# Nanobody mutations against a Rhodobacterales flavohemoprotein

The binder, a nanobody (VHH), covers a mostly helical surface of a Rhodobacterales flavohemoprotein, where hydrophobic side chains lie among charged ones and short stretches of loop. All structures and binding outcomes here are computed, not measured.

Target sequence, possibly a single domain: MSTETNEERLLKESFERLESDFDRFSTYFYDALFVRAPELRELFRDDLAGQGMRFMTTLRELVLNIQDANGDTERLAELGGYHANLGVRAENFAPMEEALVDTLRHTLRDGFTPELEKAWRGAYAKISSAMVRAGGIS

Starting nanobody: DVQLQESGGGLVQAGGSLRLSCAASGSVDDLILMGWWRQAPGKEREFVARILLGLIRGLADSVKGRFTISIDSAENTLALQMNRLKPEDTAVYYCFAFDVGAYWGQGTQVTVSS

Folding the sequences together gives this model.
């Protein structure tokens, strides 16, 4: 009876696309973000090994680890606390959302339907809300 | 912290059905993951079902096709519909939620008689 909805399937497929081409996805995301919010460059000026790339790496880890049916619940709790240390304020989650949507639209082209966009915005809302609660971000 | 309270457990004959509910103190729509784990006597707690990001469902192989997991936003509850129950499904069923911390309910007993 676990009939997968179309929205559920599309979201899962887009996660797989993100994973398979993560470096290009991540590069486009930060380019789009810095256009929308130039003040965030200080947080992301380092390369992939630096503090600035941790947002996309953390998003990747949340997406991959949360999908695992036997996922490590202790590790999930640790990830929640980590985001507070990035110095990202609550007001910055809106430009991050739009940069993510721009990136998905660019990457998926015709595959980025309004239905898929709605699913991603819903997922992002849950994740960003949790990050705000974890860090006391206002 | 999110407080979780399970209900709906009980005794049922094999082949029967049972519906578990889990009430949360905060909005279920704000949780990244909610799910059910179970623990039979003498065994480790095992995964049953979960909903990720309010959409992506996963079920253990042993319950696929028999159990259905859902969120009722209007009632602010997580539900587990259990059909075609087997004696092997006998266990304490625990509600689990995650947003920034991990939260467990106190558990509800499900007993399936032959």
């Amino acid at each position: 009876m676990s009939t997968e909805t179309n929205e559920e399937r599309l979201l899962k497929e887009s996660f797989e696309r993100l994973e398979s081409d993560f470096d290009r996805f991540s590069t486009y995301f930060y380019d789009a973000l810095f256009v929308r919010a130039p003040e965030l460059r200080e947080l992301f000026r380092d390369d992939l090994a630096g503090q600035g790339m941790r947002f996309m790496t953390t998003l990747r880890e949340l997406v991959l680890n949360i999908q695992d049916a036997n996922g490590d619940t202790e590790r999930l709790a640790e990830l929640g606390g980590y985001h507070a240390n990035l110095g990202v304020r609550a007001e910055n989650f809106a430009p991050m959302e739009e940069a993510l949507v721009d990136t998905l639209r660019h990457t998926l082209r015709d595959g980025f339907t309004p239905e898929l966009e709605k699913a991603w915005r819903g997922a992002y809302a849950k994740i960003s809300s949790a990050m705000v609660r974890a860090g006391g971000i206002s | 912290d999110v407080q979780l309270q399970e209900s709906g457990g009980g005794l049922v004959q094999a082949g029967g059905s049972l519906r578990l509910s889990c009430a949360a103190s905060g909005s279920v729509d704000d949780l990244i993951l909610m799910g059910w784990w179970r623990q039979a006597p003498g065994k480790e707690r095992e995964f049953v079902a979960r909903i990720l990001l309010g959409l992506i469902r996963g079920l253990a192989d042993s319950v696929k096709g028999r159990f259905t997991i859902s969120i009722d936003s209007a009632e602010n509850t997580l539900a587990l519909q259990m059909n075609r129950l087997k004696p092997e499904d006998t266990a304490v069923y625990y509600c689990f939620a995650f947003d920034v911390g991990a939260y467990w309910g106190q558990g509800t007993q499900v007993t399936v008689s032959s």

Numbering is sequential along each chain rather than by an antibody scheme. Mutated residues are the binder's, and the residues they contact are the target's. Each round builds on the working design, the best so far.

## Round 1: L33→F, L52→A, I56→V, F98→Y

In CDR1, L33 grazes target I66. In CDR2, L52 rests on I66, and I56 on E8, L11, K12 and F15. CDR3's F98 lies against L76 and A77.

For this variant, the interface is predicted to bind worse, so the starting design stays. No reliable pose emerges. Trimming two hydrophobic CDR2 side chains may cost packing, but the mutations cannot be separated.

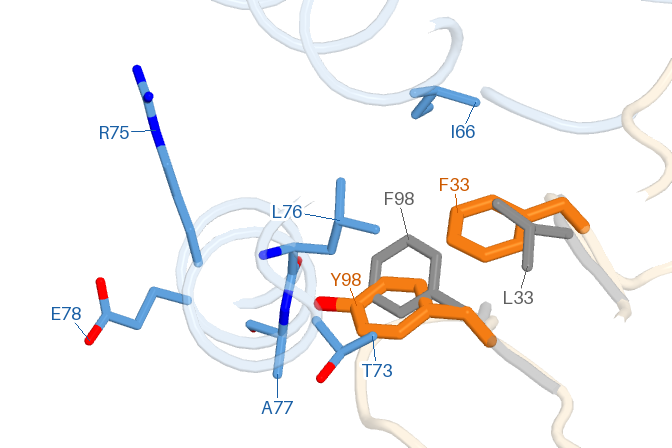
F98→Y and L33→F on the earlier pose near target I66, L76 and A77, with old side chains gray, new ones orange and target residues blue. Dashes in these pictures mark polar contacts in a single prediction; the text counts only contacts that most of the models share.

## Round 2: D29→S

The backbone of D29, in CDR1, hydrogen-bonds to target K126.

Basically, D29→S pushes predicted binding upward, and it joins the working design. Serine keeps the same backbone bond, so the contacts do not explain the gain.

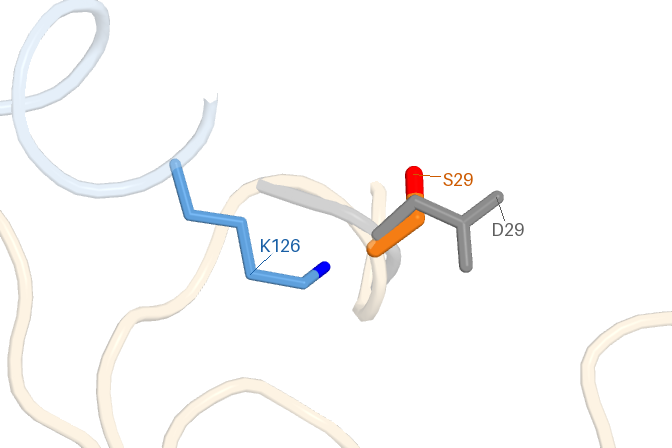
D29→S beside target K126.

## Round 3: R50→N, L53→A, L55→K, F98→G

In CDR2, R50 hydrogen-bonds to target N65, L53 sits against F15, A123, K126 and I127, and L55 meets E7 and E8. F98 now covers L76, L79 and G80.

Scored against the target, the variant shows a large loss in predicted affinity and is dropped. Its placement is uncertain, plausibly because alanine and glycine strip hydrophobic bulk from two separate patches.

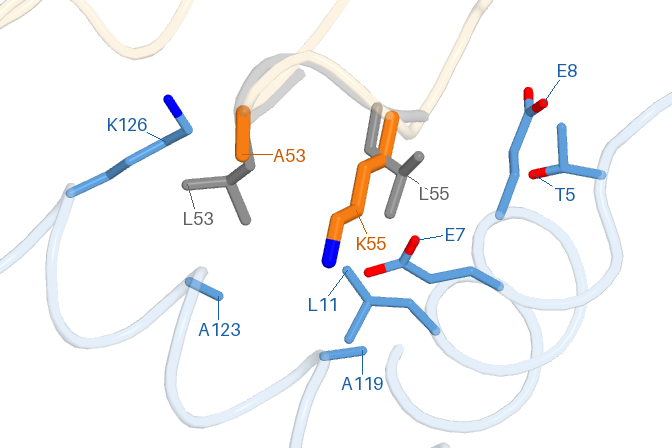
L53→A and L55→K on the earlier pose, near target E7, E8, A123 and K126.

## Round 4: S29→D, L31→F, L55→I, I56→L

S29 holds the backbone bond to target K126, which L31 only brushes. L55 lies along E7 and E8, and I56 touches L11, K12 and I66.

With these mutations, the binder is predicted to rank below the working design, which stays. No dependable pose results. Undoing round 2 may contribute, while the other changes remain unjudged individually.

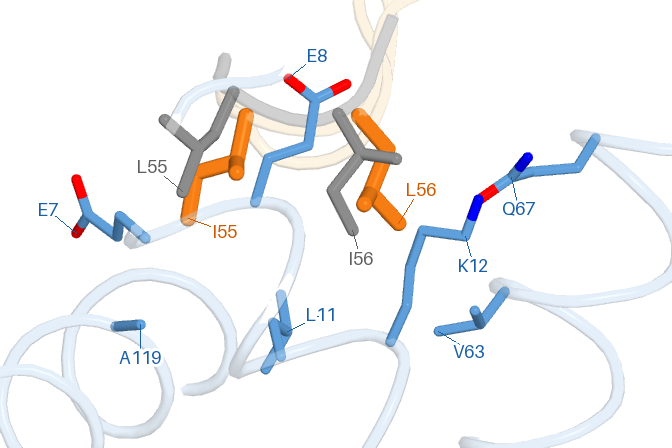
I56→L and L55→I near target E7, E8, L11 and K12.

## Round 5: R50→K, I56→L, F98→W, V100→I

R50 bonds to target N65, and I56 contacts L11, K12 and I66. In CDR3, F98 covers L76, L79 and G80, while V100 touches A134.

If these mutations go ahead, the working design is expected to be far outperformed as a binder, and all four are adopted.

K50 keeps the N65 bonds and adds the D68 backbone. L56 extends its packing to E8 and F15. W98 lies against T58, L62, L76 and L79 and hydrogen-bonds to the L76 backbone, which phenylalanine's ring cannot do. I100 fits among H83, A130 and A134 and forms a backbone-to-backbone bond with G80. Binder D99 also gains A130, while binder F96 loses L76. Fuller hydrophobic packing probably helps, though the credit belongs to the set.

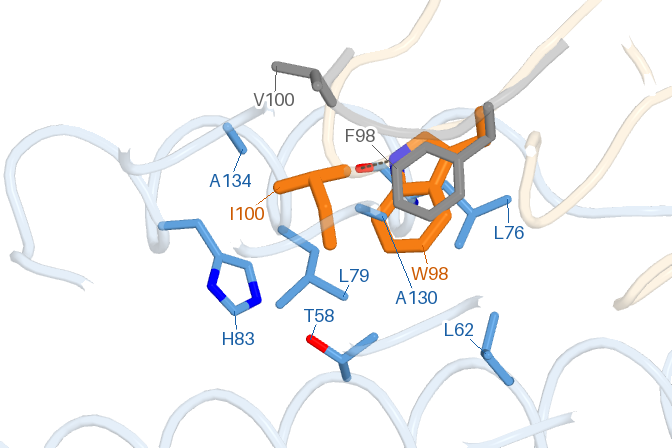
V100→I and F98→W among target T58, L62, L76, L79, H83, A130 and A134.

## Round 6: D30→N, L55→H, D99→I, I100→N

Target R133 bonds to the backbone of D30 and forms a salt bridge with D99. L55 touches E7 and E8, and I100 sits among H83, A130 and A134.

This variant's interface is predicted to bind far worse, and it is set aside without a convincing pose. Removing both acids near R133 and putting a polar amide into a largely nonpolar site are plausible causes.

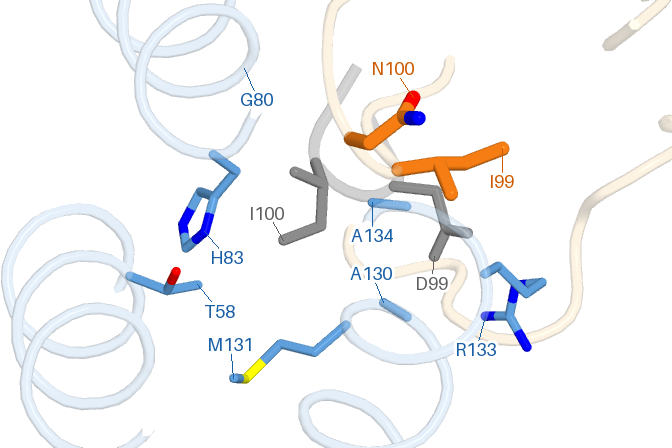
I100→N and D99→I on the earlier pose, near target H83, A130, R133 and A134.

## Round 7: K50→R, L55→W, R57→K, I100→M

K50 bonds to target N65 and D68, and L55 contacts E7 and E8. R57, also in CDR2, forms a salt bridge with E8 and bonds to the T3 backbone. I100 occupies the H83 site.

The mutations push predicted binding sharply downward and are discarded. The model finds no trustworthy pose. Charges are preserved, so altered size and shape may be responsible.

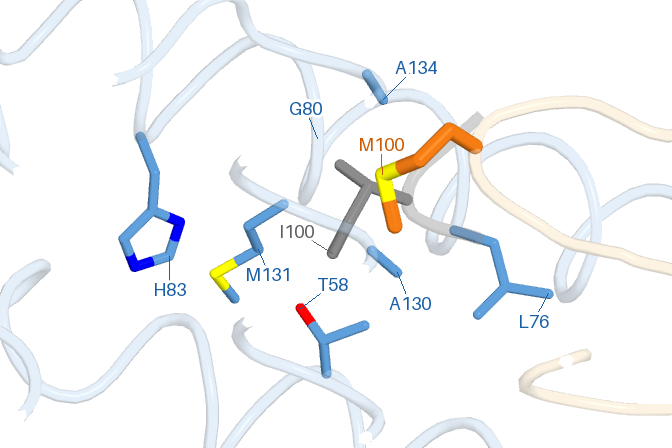
I100→M near target G80, H83, A130 and A134.

## Round 8: G58→R

G58, in CDR2, has no lasting contact with the target.

Scored against the target, G58→R gives a predicted gain in affinity and enters the working design. R58 hydrogen-bonds to the backbone of target I66, and binder K50 now also packs against N65. Binder L53 loses F15, and D99 loses A130. The long side chain probably helps by adding an anchor at a previously unused position.

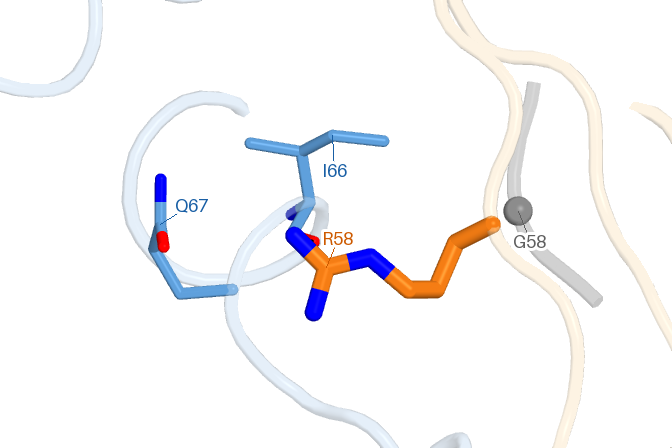
G58→R beside target I66 and Q67.

## Round 9: I32→E, L33→A, L52→Y, I100→Y

In CDR1, I32 touches target L62 and A130, while L33 skims N65 and L76. L52 rests on L62 and I66, and I100 on H83, A130 and A134.

The binder likely ranks far below the working design in predicted binding, so nothing is kept. Its pose is unresolved. Glutamate would put a charge against nonpolar surface, and the tyrosines may be too bulky.

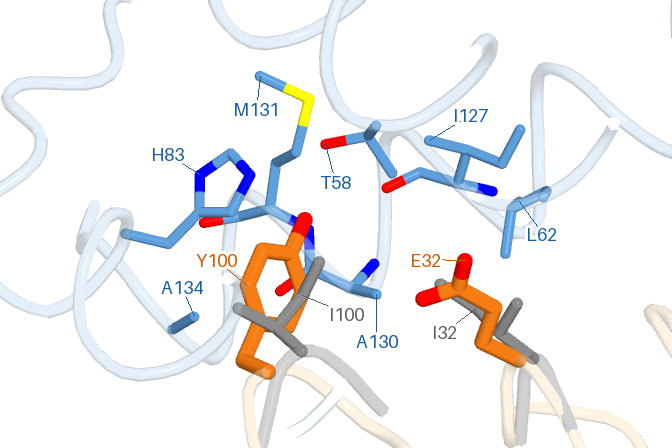
I100→Y and I32→E on the earlier pose, near target L62, H83, A130 and A134.

## Round 10: I32→V, L53→G, R57→H, R58→N

I32 contacts target L62 and A130, and L53 covers A123, K126 and I127. R57 pairs with E8, and R58 bonds to the I66 backbone.

If these go ahead, the working design is expected to remain much the better binder, so it stays. The variant cannot be placed reliably. Every replacement is shorter, which could weaken packing and polar links together.

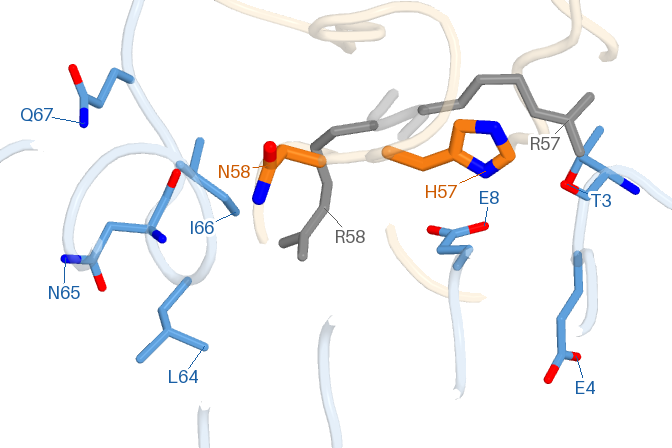
R57→H and R58→N near target E8, I66 and Q67.

## Round 11: L53→I, R58→S, W98→F, I100→V

L53 covers target A123, K126 and I127, and R58 bonds to I66. W98 spans T58, L62, L76 and L79, with I100 at H83, A130 and A134.

The predicted interface binds far worse, and the variant is rejected. The pose shifts. I53 keeps its partners and adds a backbone bond to K126, while S58 touches I66 and bonds to the V63 backbone. F98 reaches only T73 and L76, and V100 only R133.

Elsewhere, binder D30 loses R133, I32 loses L62 and W37 loses its G71 bond, although W37, F47 and K50 find new contacts. The smaller CDR3 side chains probably anchor the loop less well.

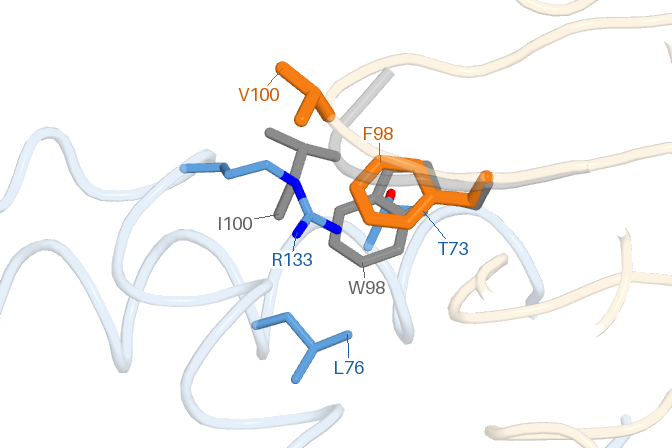
W98→F and I100→V near target T73, L76 and R133, with the old binder laid onto the new pose.

## Round 12: L56→I

L56 nestles among target E8, L11, K12, F15 and I66.

Basically, L56→I drives predicted binding steeply downward, so leucine stays. I56 touches only E8. Binder W37 loses its bond to G71, and K50 its packing on N65. The two residues are isomers, so shape is the likely cause: isoleucine branches nearer the backbone and seems to fit less well in this design.

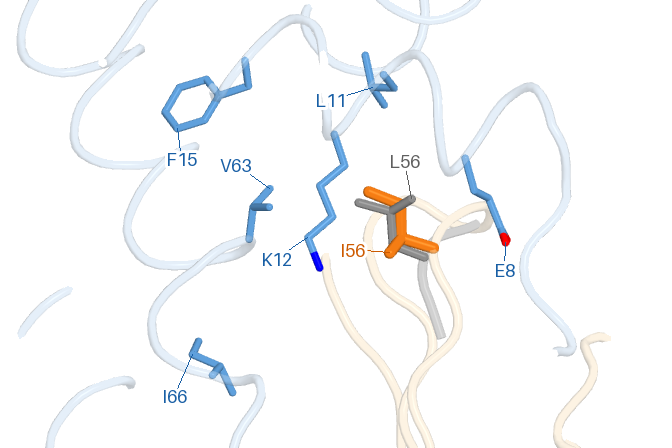
L56→I among target E8, L11, K12, F15 and I66.

## Round 13: L53→G

L53 lies across target A123, K126 and I127.

Variant L53→G shows a large loss in computed affinity and is not kept. No credible pose remains. Glycine removes the hydrophobic side chain and may loosen the loop, which could also help explain round 10.

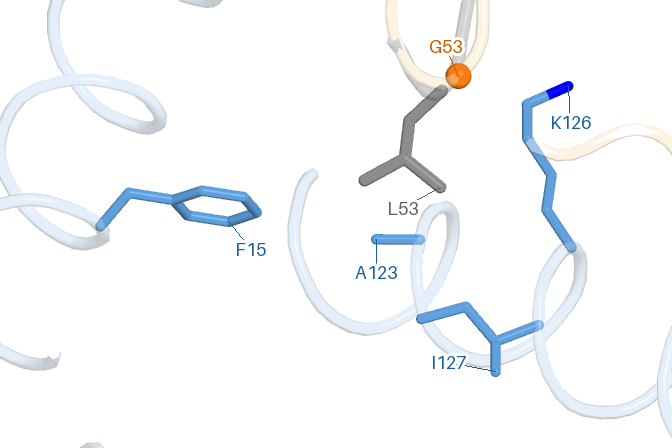
L53→G on the earlier pose, near target F15, A123, K126 and I127.

## Round 14: D30→S, L33→V, L52→I, R58→H

D30's backbone bonds to target R133, and L33 lightly touches N65 and L76. L52 contacts L62 and I66, and R58 bonds to the I66 backbone.

With this set, predicted binding ranks far below that of the working design, which stands. The pose is uncertain. Histidine may lack arginine's reach, but no single cause is isolated.

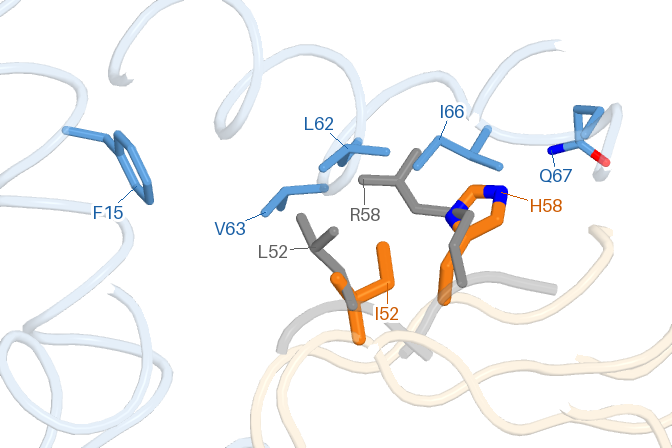
R58→H and L52→I near target L62, I66 and Q67.

## Round 15: S29→L, L52→Y, R57→L, R58→K

S29 bonds to target K126, and L52 rests on L62 and I66. R57 pairs with E8, and R58 bonds to I66.

If these go ahead, the working design is predicted to be by far the stronger binder, so they are dropped. No firm pose emerges. Leucine cannot form the E8 salt bridge, and tyrosine may crowd position 52.

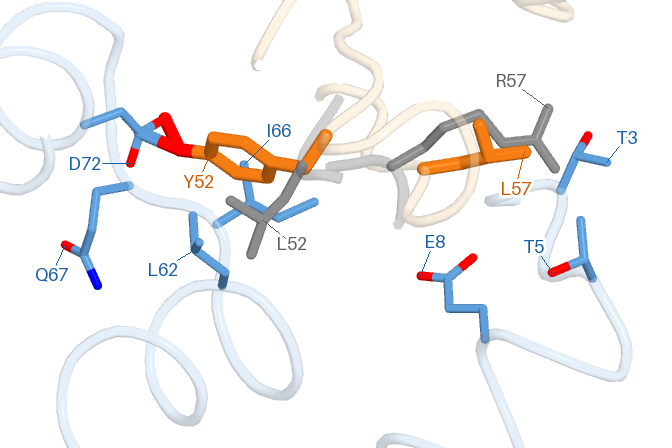
R57→L and L52→Y near target E8, L62 and I66.

## Round 16: L52→F, L53→I, L55→R, W98→F

L52 touches target L62 and I66, L53 covers A123, K126 and I127, and L55 meets E7, E8 and L11. W98 packs around L76 and bonds to its backbone.

For this variant, the modelled interface binds far worse, and the working design is unchanged. There is no dependable pose. Losing tryptophan's breadth and hydrogen bond may contribute, as in round 11.

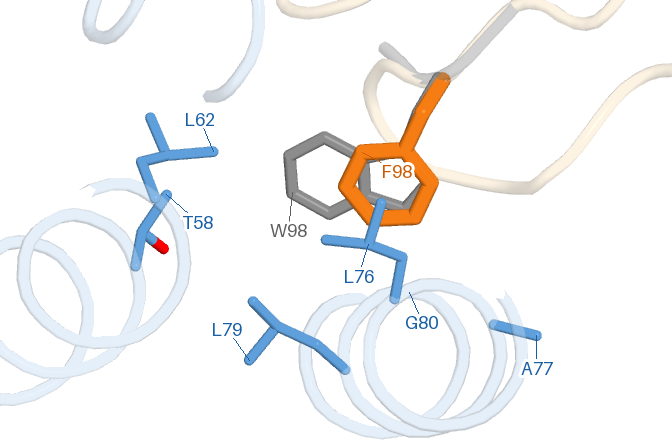
W98→F on the earlier pose, near target T58, L62, L76 and L79.

## Round 17: L33→I, L55→D, L56→K, F96→R

L33 grazes target N65 and L76. L55 meets E7, E8 and L11, L56 fills the site around L11 and F15, and CDR3's F96 rests on T73.

The mutations push predicted binding far downward and are rejected. The pose is undetermined. Aspartate would face two glutamates, and lysine would carry charge into a hydrophobic site beside K12, both plausible penalties.

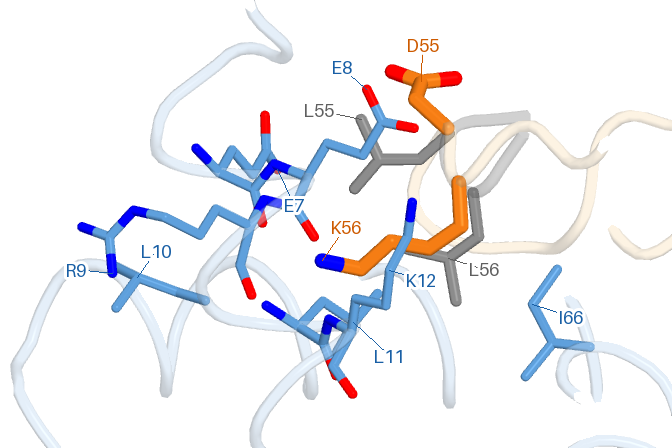
L56→K and L55→D on the earlier pose, near target E7, E8, L11 and K12.

## What this target wants

The best design carries D29→S, R50→K, I56→L, G58→R, F98→W and V100→I. It is predicted to bind far better than the start, with a confidently modelled interface.

Final sequence: DVQLQESGGGLVQAGGSLRLSCAASGSVSDLILMGWWRQAPGKEREFVAKILLGLLRRLADSVKGRFTISIDSAENTLALQMNRLKPEDTAVYYCFAWDIGAYWGQGTQVTVSS

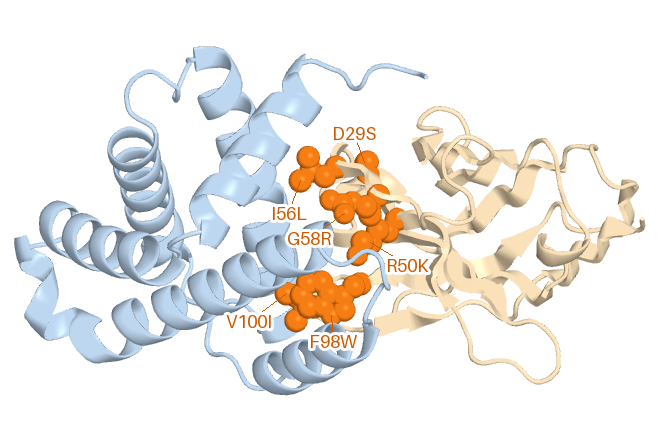
The final complex, with the target pale blue, the binder pale orange and side chains that differ from the start as orange spheres.

The predictions favor well-fitted hydrophobic side chains. Single mutations most clearly support leucine at binder position 56, against target L11 and F15, and a side chain at 53, where leucine covers A123 and I127. Grouped mutations support W98 near target L76 and I100 near H83. Binder I32 and L52 cover target L62, while framework W37, F47 and W104 contact the stretch from A69 to T73.

Among polar residues, the predictions favor serine over aspartate at 29 and arginine at 58, reaching the target's I66 backbone. They also retain binder K50 at target N65 and D68, R57 opposite E8, and D99 opposite R133.

Avoid glycine at 53 and isoleucine at 56. With less certainty, since these changes come only in groups, avoid shrinking 98 or 100, placing aromatics at 52, removing the salt bridges or putting charges on hydrophobic patches.